# Shaping a minibinder against ribosomal protein bS6

The target is bS6, a protein of the small ribosomal subunit of Deinococcus deserti. Its site is a stretch of β-sheet that mixes hydrophobic and charged side chains, bordered by loops and helices.

Target sequence: MNQYDLNLILNPNLSAEQVQIEKDYIETALKNVGAEVSNLDDLGNRRLAYQVGKDREGYYLMYTIKAGGNPEKDIASSLRLRDHVRRVLVVKDRPEWKTKKA

Starting 80-residue binder: SDEELRRVIAEIARDAAREGTEAAREILDYIVMYVNKYRIKSLSLVRRMWRERRRFFRRLGPGVYDLAPELRRILRRAAQ

Backbone model:
């Protein structure tokens, strides 16, 4: 199994209830592909650090997940379907034994 | 300090805007997220993540990356 960082930037204007609906959707979608959530950092509203356009804020969720296969593309595409999900950023984090090549 | 860190991130944000690519914007978002998640205080590490971004962040597709093992080790050490 591989570890992934699953990072989402949601609409910053969501209520706490609406954020919970998105979390429930995310975690169901992960379960459906056999992914396990090992950690969630709910960072809340954050300002974007760059000055492209006027988008300076988003609601940040940072999941750490474990999954077999290569589900990262499917996870990213399915979560992008949500109207309130502005960005889905998936990072594959390979085990150290897979990163050493002679 | 937090103010120095914000200035470094603002410098990177200006560089990312000049580059103007989706990859630059995505990597900037990753840097900001990792700085906040791991409470990174090292200004040189933040600058290095941006400077060496092509080595650290291998883009597999829109918003999908493979993180270099070296960066993962550096981030774990910084979180201690």
């Amino acid at each position: 199994m591989n570890q992934y960082d699953l990072n989402l930037i949601l609409n910053p204007n969501l209520s706490a209830e609406q954020v919970q609906i998105e979390k429930d959707y995310i975690e169901t979608a992960l379960k459906n592909v056999g992914a396990e959530v090992s950690n969630l950092d709910d960072l809340g509203n954050r300002r974007l650090a760059y000055q492209v356009g006027k988008d300076r804020e988003g609601y940040y969720l940072m999941y750490t997940i474990k999954a077999g296969g290569n589900p990262e593309k499917d996870i990213a595409s399915s979560l992008r379907l949500r109207d309130h999900v502005r960005r889905v950023l998936v990072v594959k984090d390979r085990p150290e034994w897979k990163t050493k090549k002679a | 300090s937090d103010e120095e860190l914000r200035r470094v991130i603002a410098e990177i944000a200006r560089d990312a805007a000049r580059e103007g690519t989706e990859a630059a914007r995505e990597i900037l978002d990753y840097i900001v997220m990792y700085v906040n998640k791991y409470r990174i205080k090292s200004l040189s590490l933040v600058r290095r993540m941006w400077r060496e971004r092509r080595r650290f962040f291998r883009r597999l597709g829109p918003g999908v990356y493979d993180l270099a093992p070296e960066l993962r080790r550096i981030l774990r050490r910084a979180a201690q």

All structures and outcomes here are computed rather than measured, with each effect drawn from a comparison of predicted interfaces. Every mutant is compared with the working design, the best so far, and its mutations are carried forward only if it comes out ahead.

## The paired strand and helix 2

What does L67M do in the binder's second strand?

It comes out far ahead in the prediction and becomes the working design. Like leucine, methionine rests against target Val91 and shares a backbone hydrogen bond with Lys92, but it adds another with Arg94. Its flexible, unbranched side chain may let the strands pair further along.

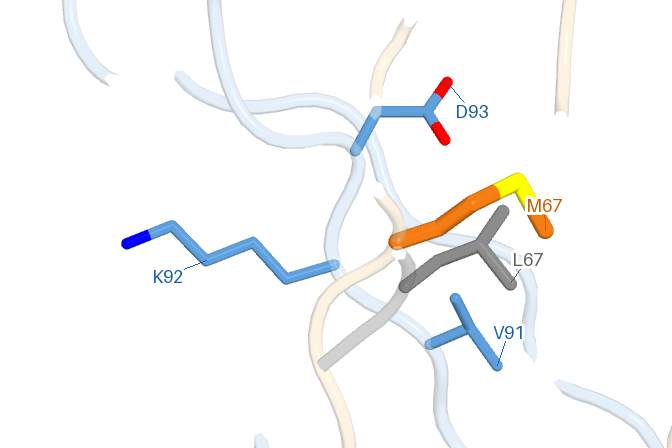
L67M, with the old side chain gray, the new one orange, and target Val91, Lys92 and Asp93 blue. Only one of the repeated predictions is pictured each time, with dashes for its possible hydrogen bonds; a bond that most other predictions lack is treated as absent in the text.

Does L28F, in helix 2, make a difference?

Predicted affinity is about the same, so leucine stays. Neither side chain makes steady contact with the target in this comparison, which probably explains the tie.

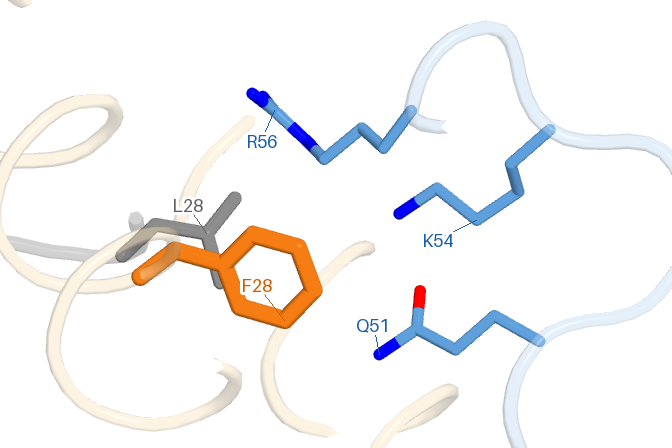
L28F with target Gln51, Lys54 and Arg56.

How does M33F+Y65W+D66E fare across helix 2 and strand 2?

Predicted affinity is higher, and all three mutations are kept. Binder Phe33 retains methionine's contacts with target Asn7, Ile9, Tyr60 and Leu89 and adds Leu8 and Met62. Trp65 preserves the backbone pairing, while Glu66 still touches target Arg94 but gives up aspartate's salt bridge there and its contact with Lys92. Fuller packing by the Phe33 ring is a plausible cause, though no mutation is isolated.

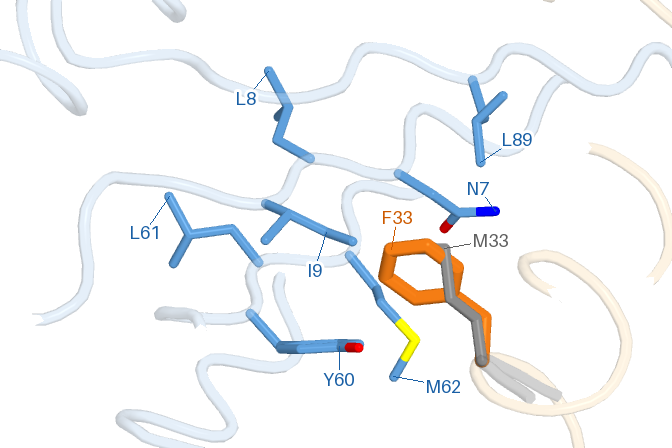
M33F among target Asn7, Leu8, Ile9, Tyr60, Met62 and Leu89.

What happens when M67L returns leucine to strand 2?

The mutant falls far behind in the prediction. Contacts with target Val91 and Lys92 persist, but the backbone bond to Arg94 disappears, supporting the idea that methionine permits longer pairing.

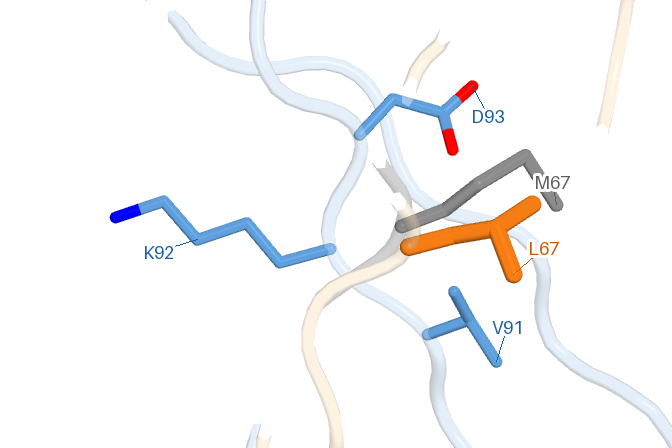
M67L beside target Val91, Lys92 and Asp93.

## Helix 4 and the acidic patch

What follows from P69Q in helix 4?

Predicted affinity is far lower. Proline lies against target Arg94, Glu96 and Thr99. Glutamine keeps only Arg94 of these and hydrogen-bonds to the Lys92 backbone, while binder Met67 loses its bond to Arg94. The rigid proline may hold the end of the neighboring strand in place.

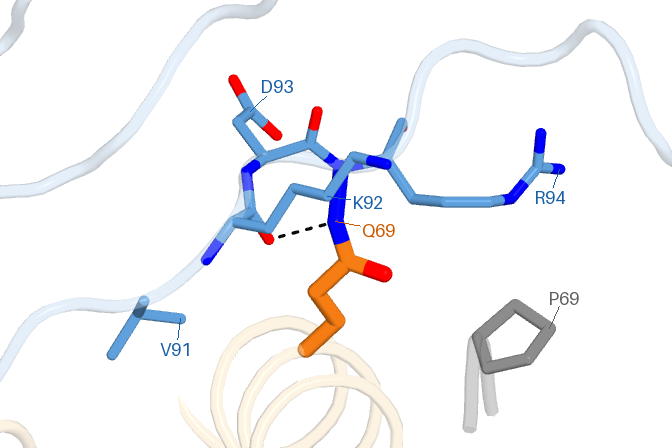
P69Q near target Lys92 and Arg94, with the old binder overlaid on the new pose.

How does R72K, in the same helix, compare?

It comes out behind in the prediction. Lysine, like arginine, forms salt bridges with target Asp5 and Asp93, so these contacts do not explain the drop. Arginine's broader charged group may span the two acids better.

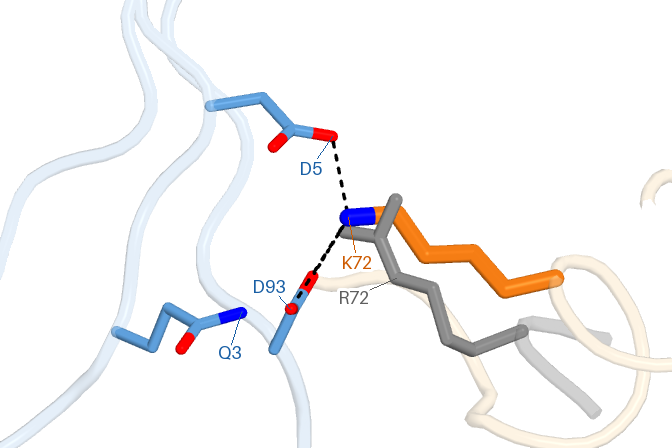
R72K with target Gln3, Asp5 and Asp93.

Where does M67I+R72M+R73E, in strand 2 and helix 4, leave the design?

It ends up far behind in the prediction. Ile67 touches target Val91 but lacks the backbone bonds to Lys92 and Arg94. Neutral Met72 forfeits the salt bridges to target Asp5 and Asp93, and Glu73 loses the one to Glu96. Any of these losses could contribute.

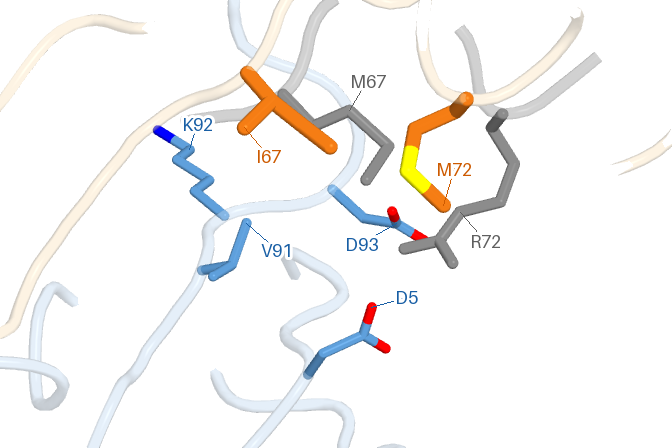
M67I and R72M with target Asp5, Val91, Lys92 and Asp93.

## The face and edge of the sheet

What is the effect of Y30L in helix 2?

The mutant comes out ahead in the prediction and is the new working design. Leucine keeps tyrosine's packing against target Leu89 and Val91 but drops its contact with Val90, including a hydrogen bond to that backbone. A smaller aliphatic group may fit this hydrophobic spot more easily, although no new contact accounts for the gain.

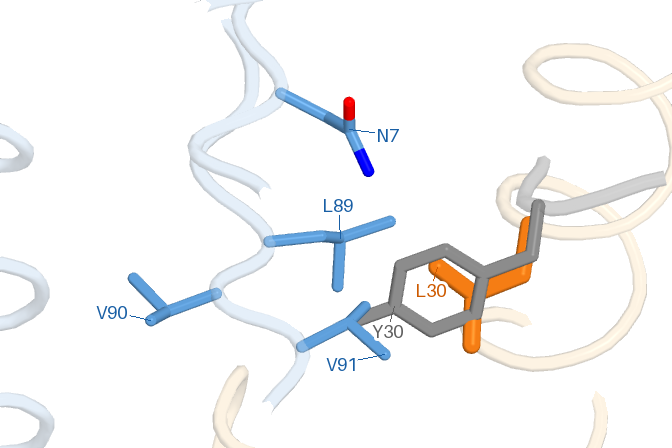
Y30L beside target Leu89, Val90 and Val91.

How does R6A+F33M+M67F, spanning helices 1 and 2 and strand 2, perform?

Predicted affinity is lower. Ala6 gains a contact with target Tyr50, but Met33 no longer reaches Leu8, and Phe67 touches Val91 without methionine's backbone bonds. The losses at binder positions 33 and 67 may both matter, but cannot be separated.

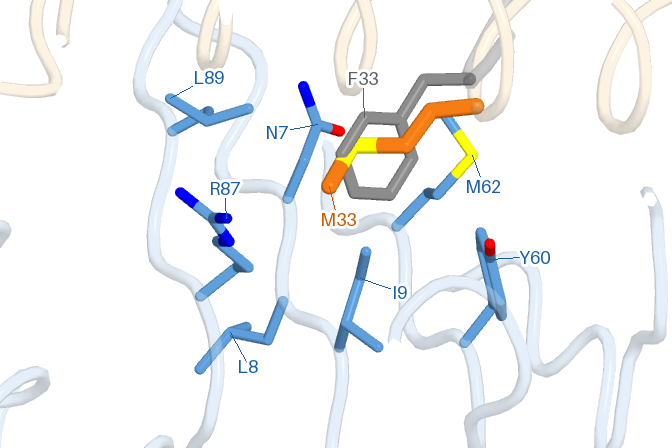
F33M among target Asn7, Leu8, Ile9, Tyr60, Met62 and Leu89.

What does W65T change in strand 2?

The prediction is essentially level, and tryptophan stays. Both residues bond through their backbone to target Val90 and Lys92, suggesting that side-chain size matters little here.

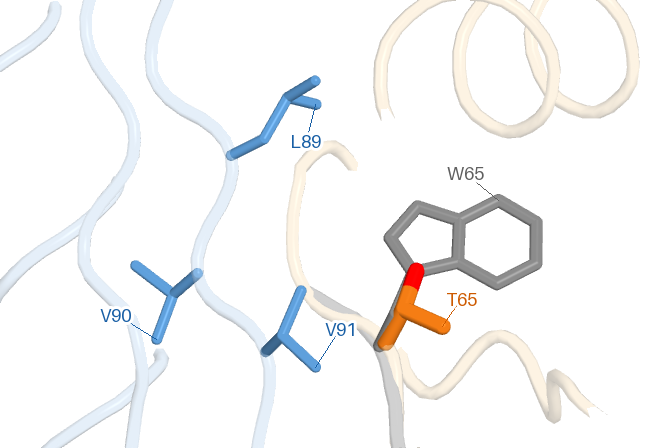
W65T alongside target Leu89, Val90 and Val91.

What comes of A13Q+M67D+A68H, in helix 1, strand 2 and the following loop?

This mutant falls behind in the prediction. Gln13 gains a hydrogen bond to the target's Gln51 backbone, while His68 loses alanine's faint contact with Arg94. Asp67 loses the backbone pairing and puts a negative charge near target Asp93. Repulsion and lost pairing may outweigh the new bond.

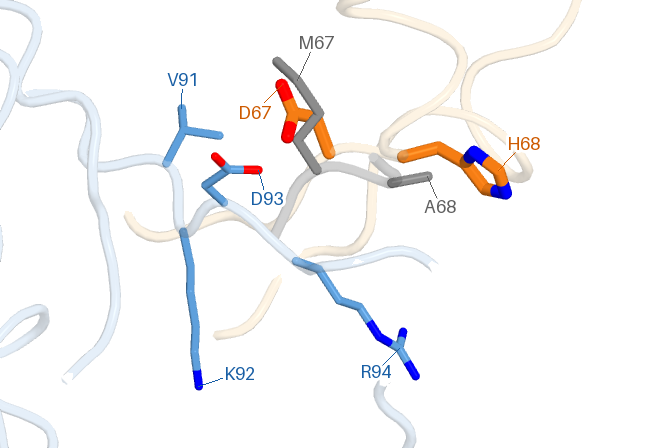
M67D and A68H with target Val91, Lys92, Asp93 and Arg94.

And F33H+R55L+R72Y, in helices 2, 3 and 4?

Predicted affinity is much lower. The smaller, more polar His33 loses target Leu8, Met62 and Leu89, and Tyr72 replaces the salt bridges with a hydrogen bond to Asp5. Binder position 55 has no lasting contact before or after, so the other two mutations are likelier causes.

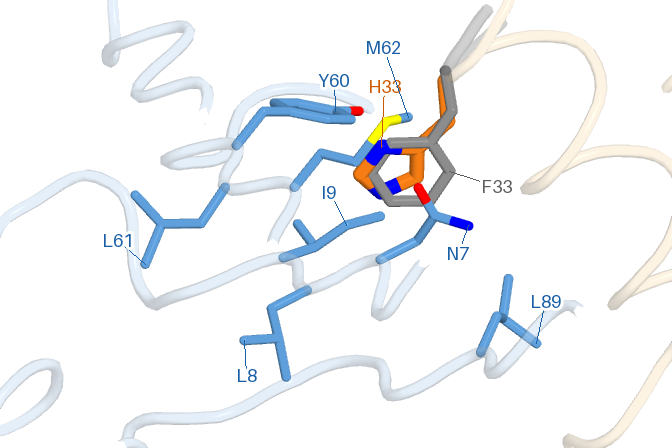
F33H among target Asn7, Leu8, Ile9, Tyr60, Met62 and Leu89.

## Around the rim of the site

How does the design respond to L28W in helix 2?

Predicted affinity hardly moves, and the mutation is not kept. In the working design, Leu28 now touches target Tyr50, whereas tryptophan meets Leu48 and Gln51, apparently an even trade.

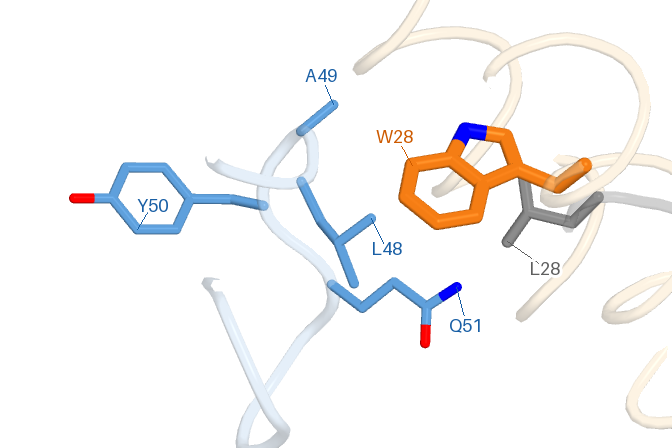
L28W near target Leu48, Ala49, Tyr50 and Gln51.

What does R72Q do in helix 4?

It lowers predicted affinity. Glutamine hydrogen-bonds to target Asp93 but cannot form arginine's salt bridges with Asp5 and Asp93, and binder Met67 loses its bond to Arg94. Since lysine also falls behind, both charge and shape probably count.

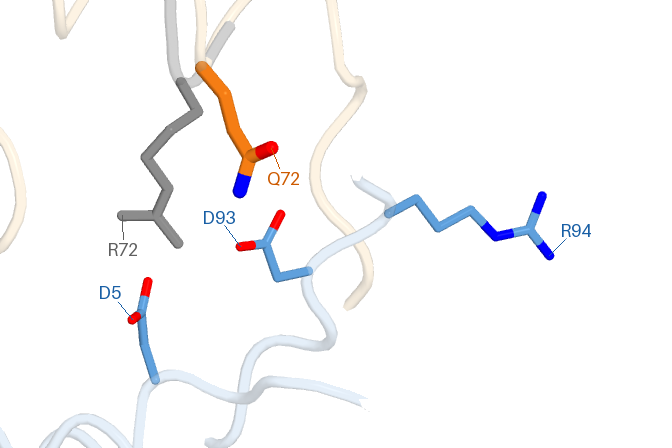
R72Q with target Asp5, Asp93 and Arg94.

Does reversing a charge in helix 2 with D29R matter?

The two designs are about even in the prediction, so aspartate remains. Arginine gives up a hydrogen bond to target Tyr50 and a salt bridge to Arg87, and lies against Leu89 and the like-charged Arg87. The contacts do not explain why this costs so little.

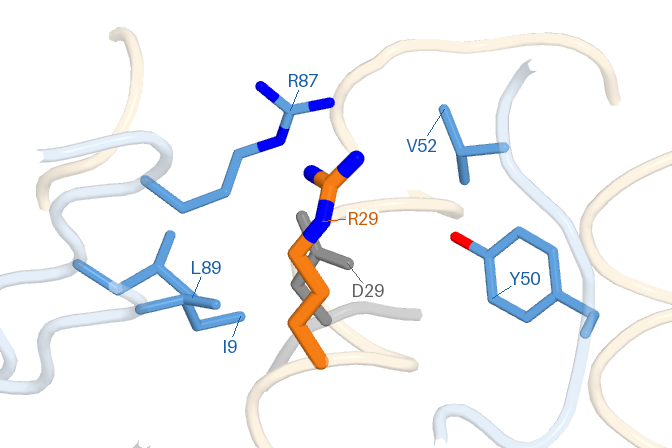
D29R near target Tyr50, Arg87 and Leu89.

How does L28F fare in helix 2 of the present working design?

Predicted affinity is again about unchanged, and leucine is retained. Phenylalanine only grazes target Tyr50, where leucine rests, suggesting that this contact contributes little.

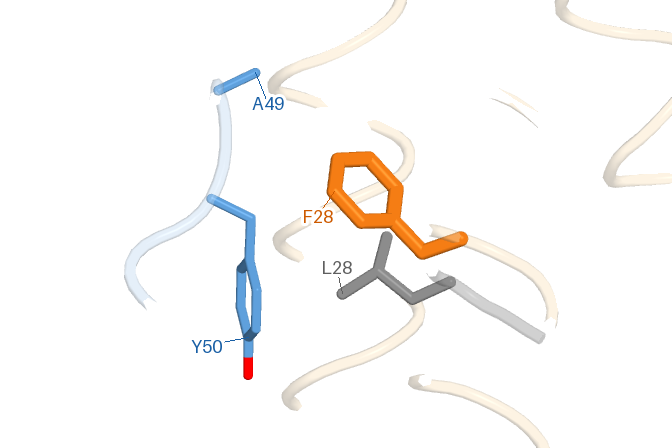
L28F beside target Ala49 and Tyr50.

What results from V64I in strand 2?

It draws level in the prediction, leaving valine in place. Both β-branched residues sit against target Glu72 and Lys73, so the extra carbon seems to add little.

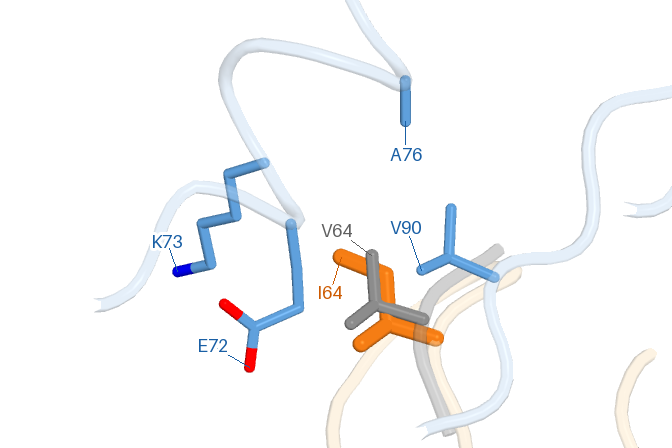
V64I with target Glu72, Lys73, Ala76 and Val90.

## The whole interface

The best design overall carries Y30L+M33F+Y65W+D66E+L67M. Its interface is modelled with confidence, and its predicted affinity is far higher than that of the starting binder.

Final sequence: SDEELRRVIAEIARDAAREGTEAAREILDLIVFYVNKYRIKSLSLVRRMWRERRRFFRRLGPGVWEMAPELRRILRRAAQ

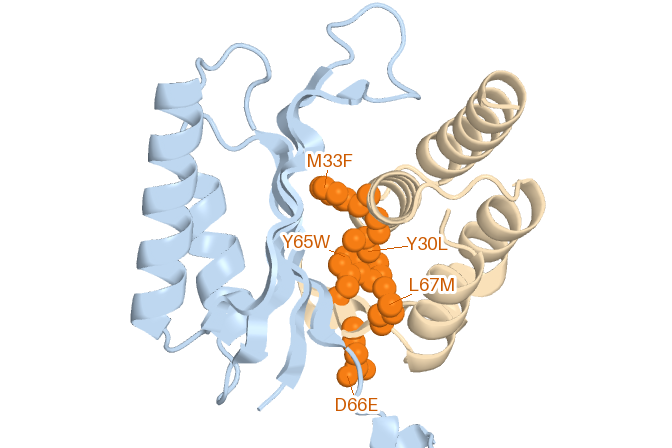
The final complex, with the target pale blue, the binder pale orange and side chains that differ from the start as orange spheres.

The predictions favor a binder strand that pairs with the target backbone at Val90, Lys92 and Arg94, supported by methionine at binder position 67 and proline at 69. On the sheet's face, they favor leucine at 30 against target Leu89 and Val91, and probably phenylalanine at 33, which is only changed alongside other positions. Arginine at 72 suits target Asp5 and Asp93 better than lysine or glutamine does. Binder positions 28, 29, 64 and 65 tolerate the substitutions tried.

The predictions argue most clearly against leucine at 67, glutamine at 69 and replacing Arg72. On the weaker evidence of combined mutations, they also disfavor isoleucine, phenylalanine or aspartate at 67 and histidine at 33.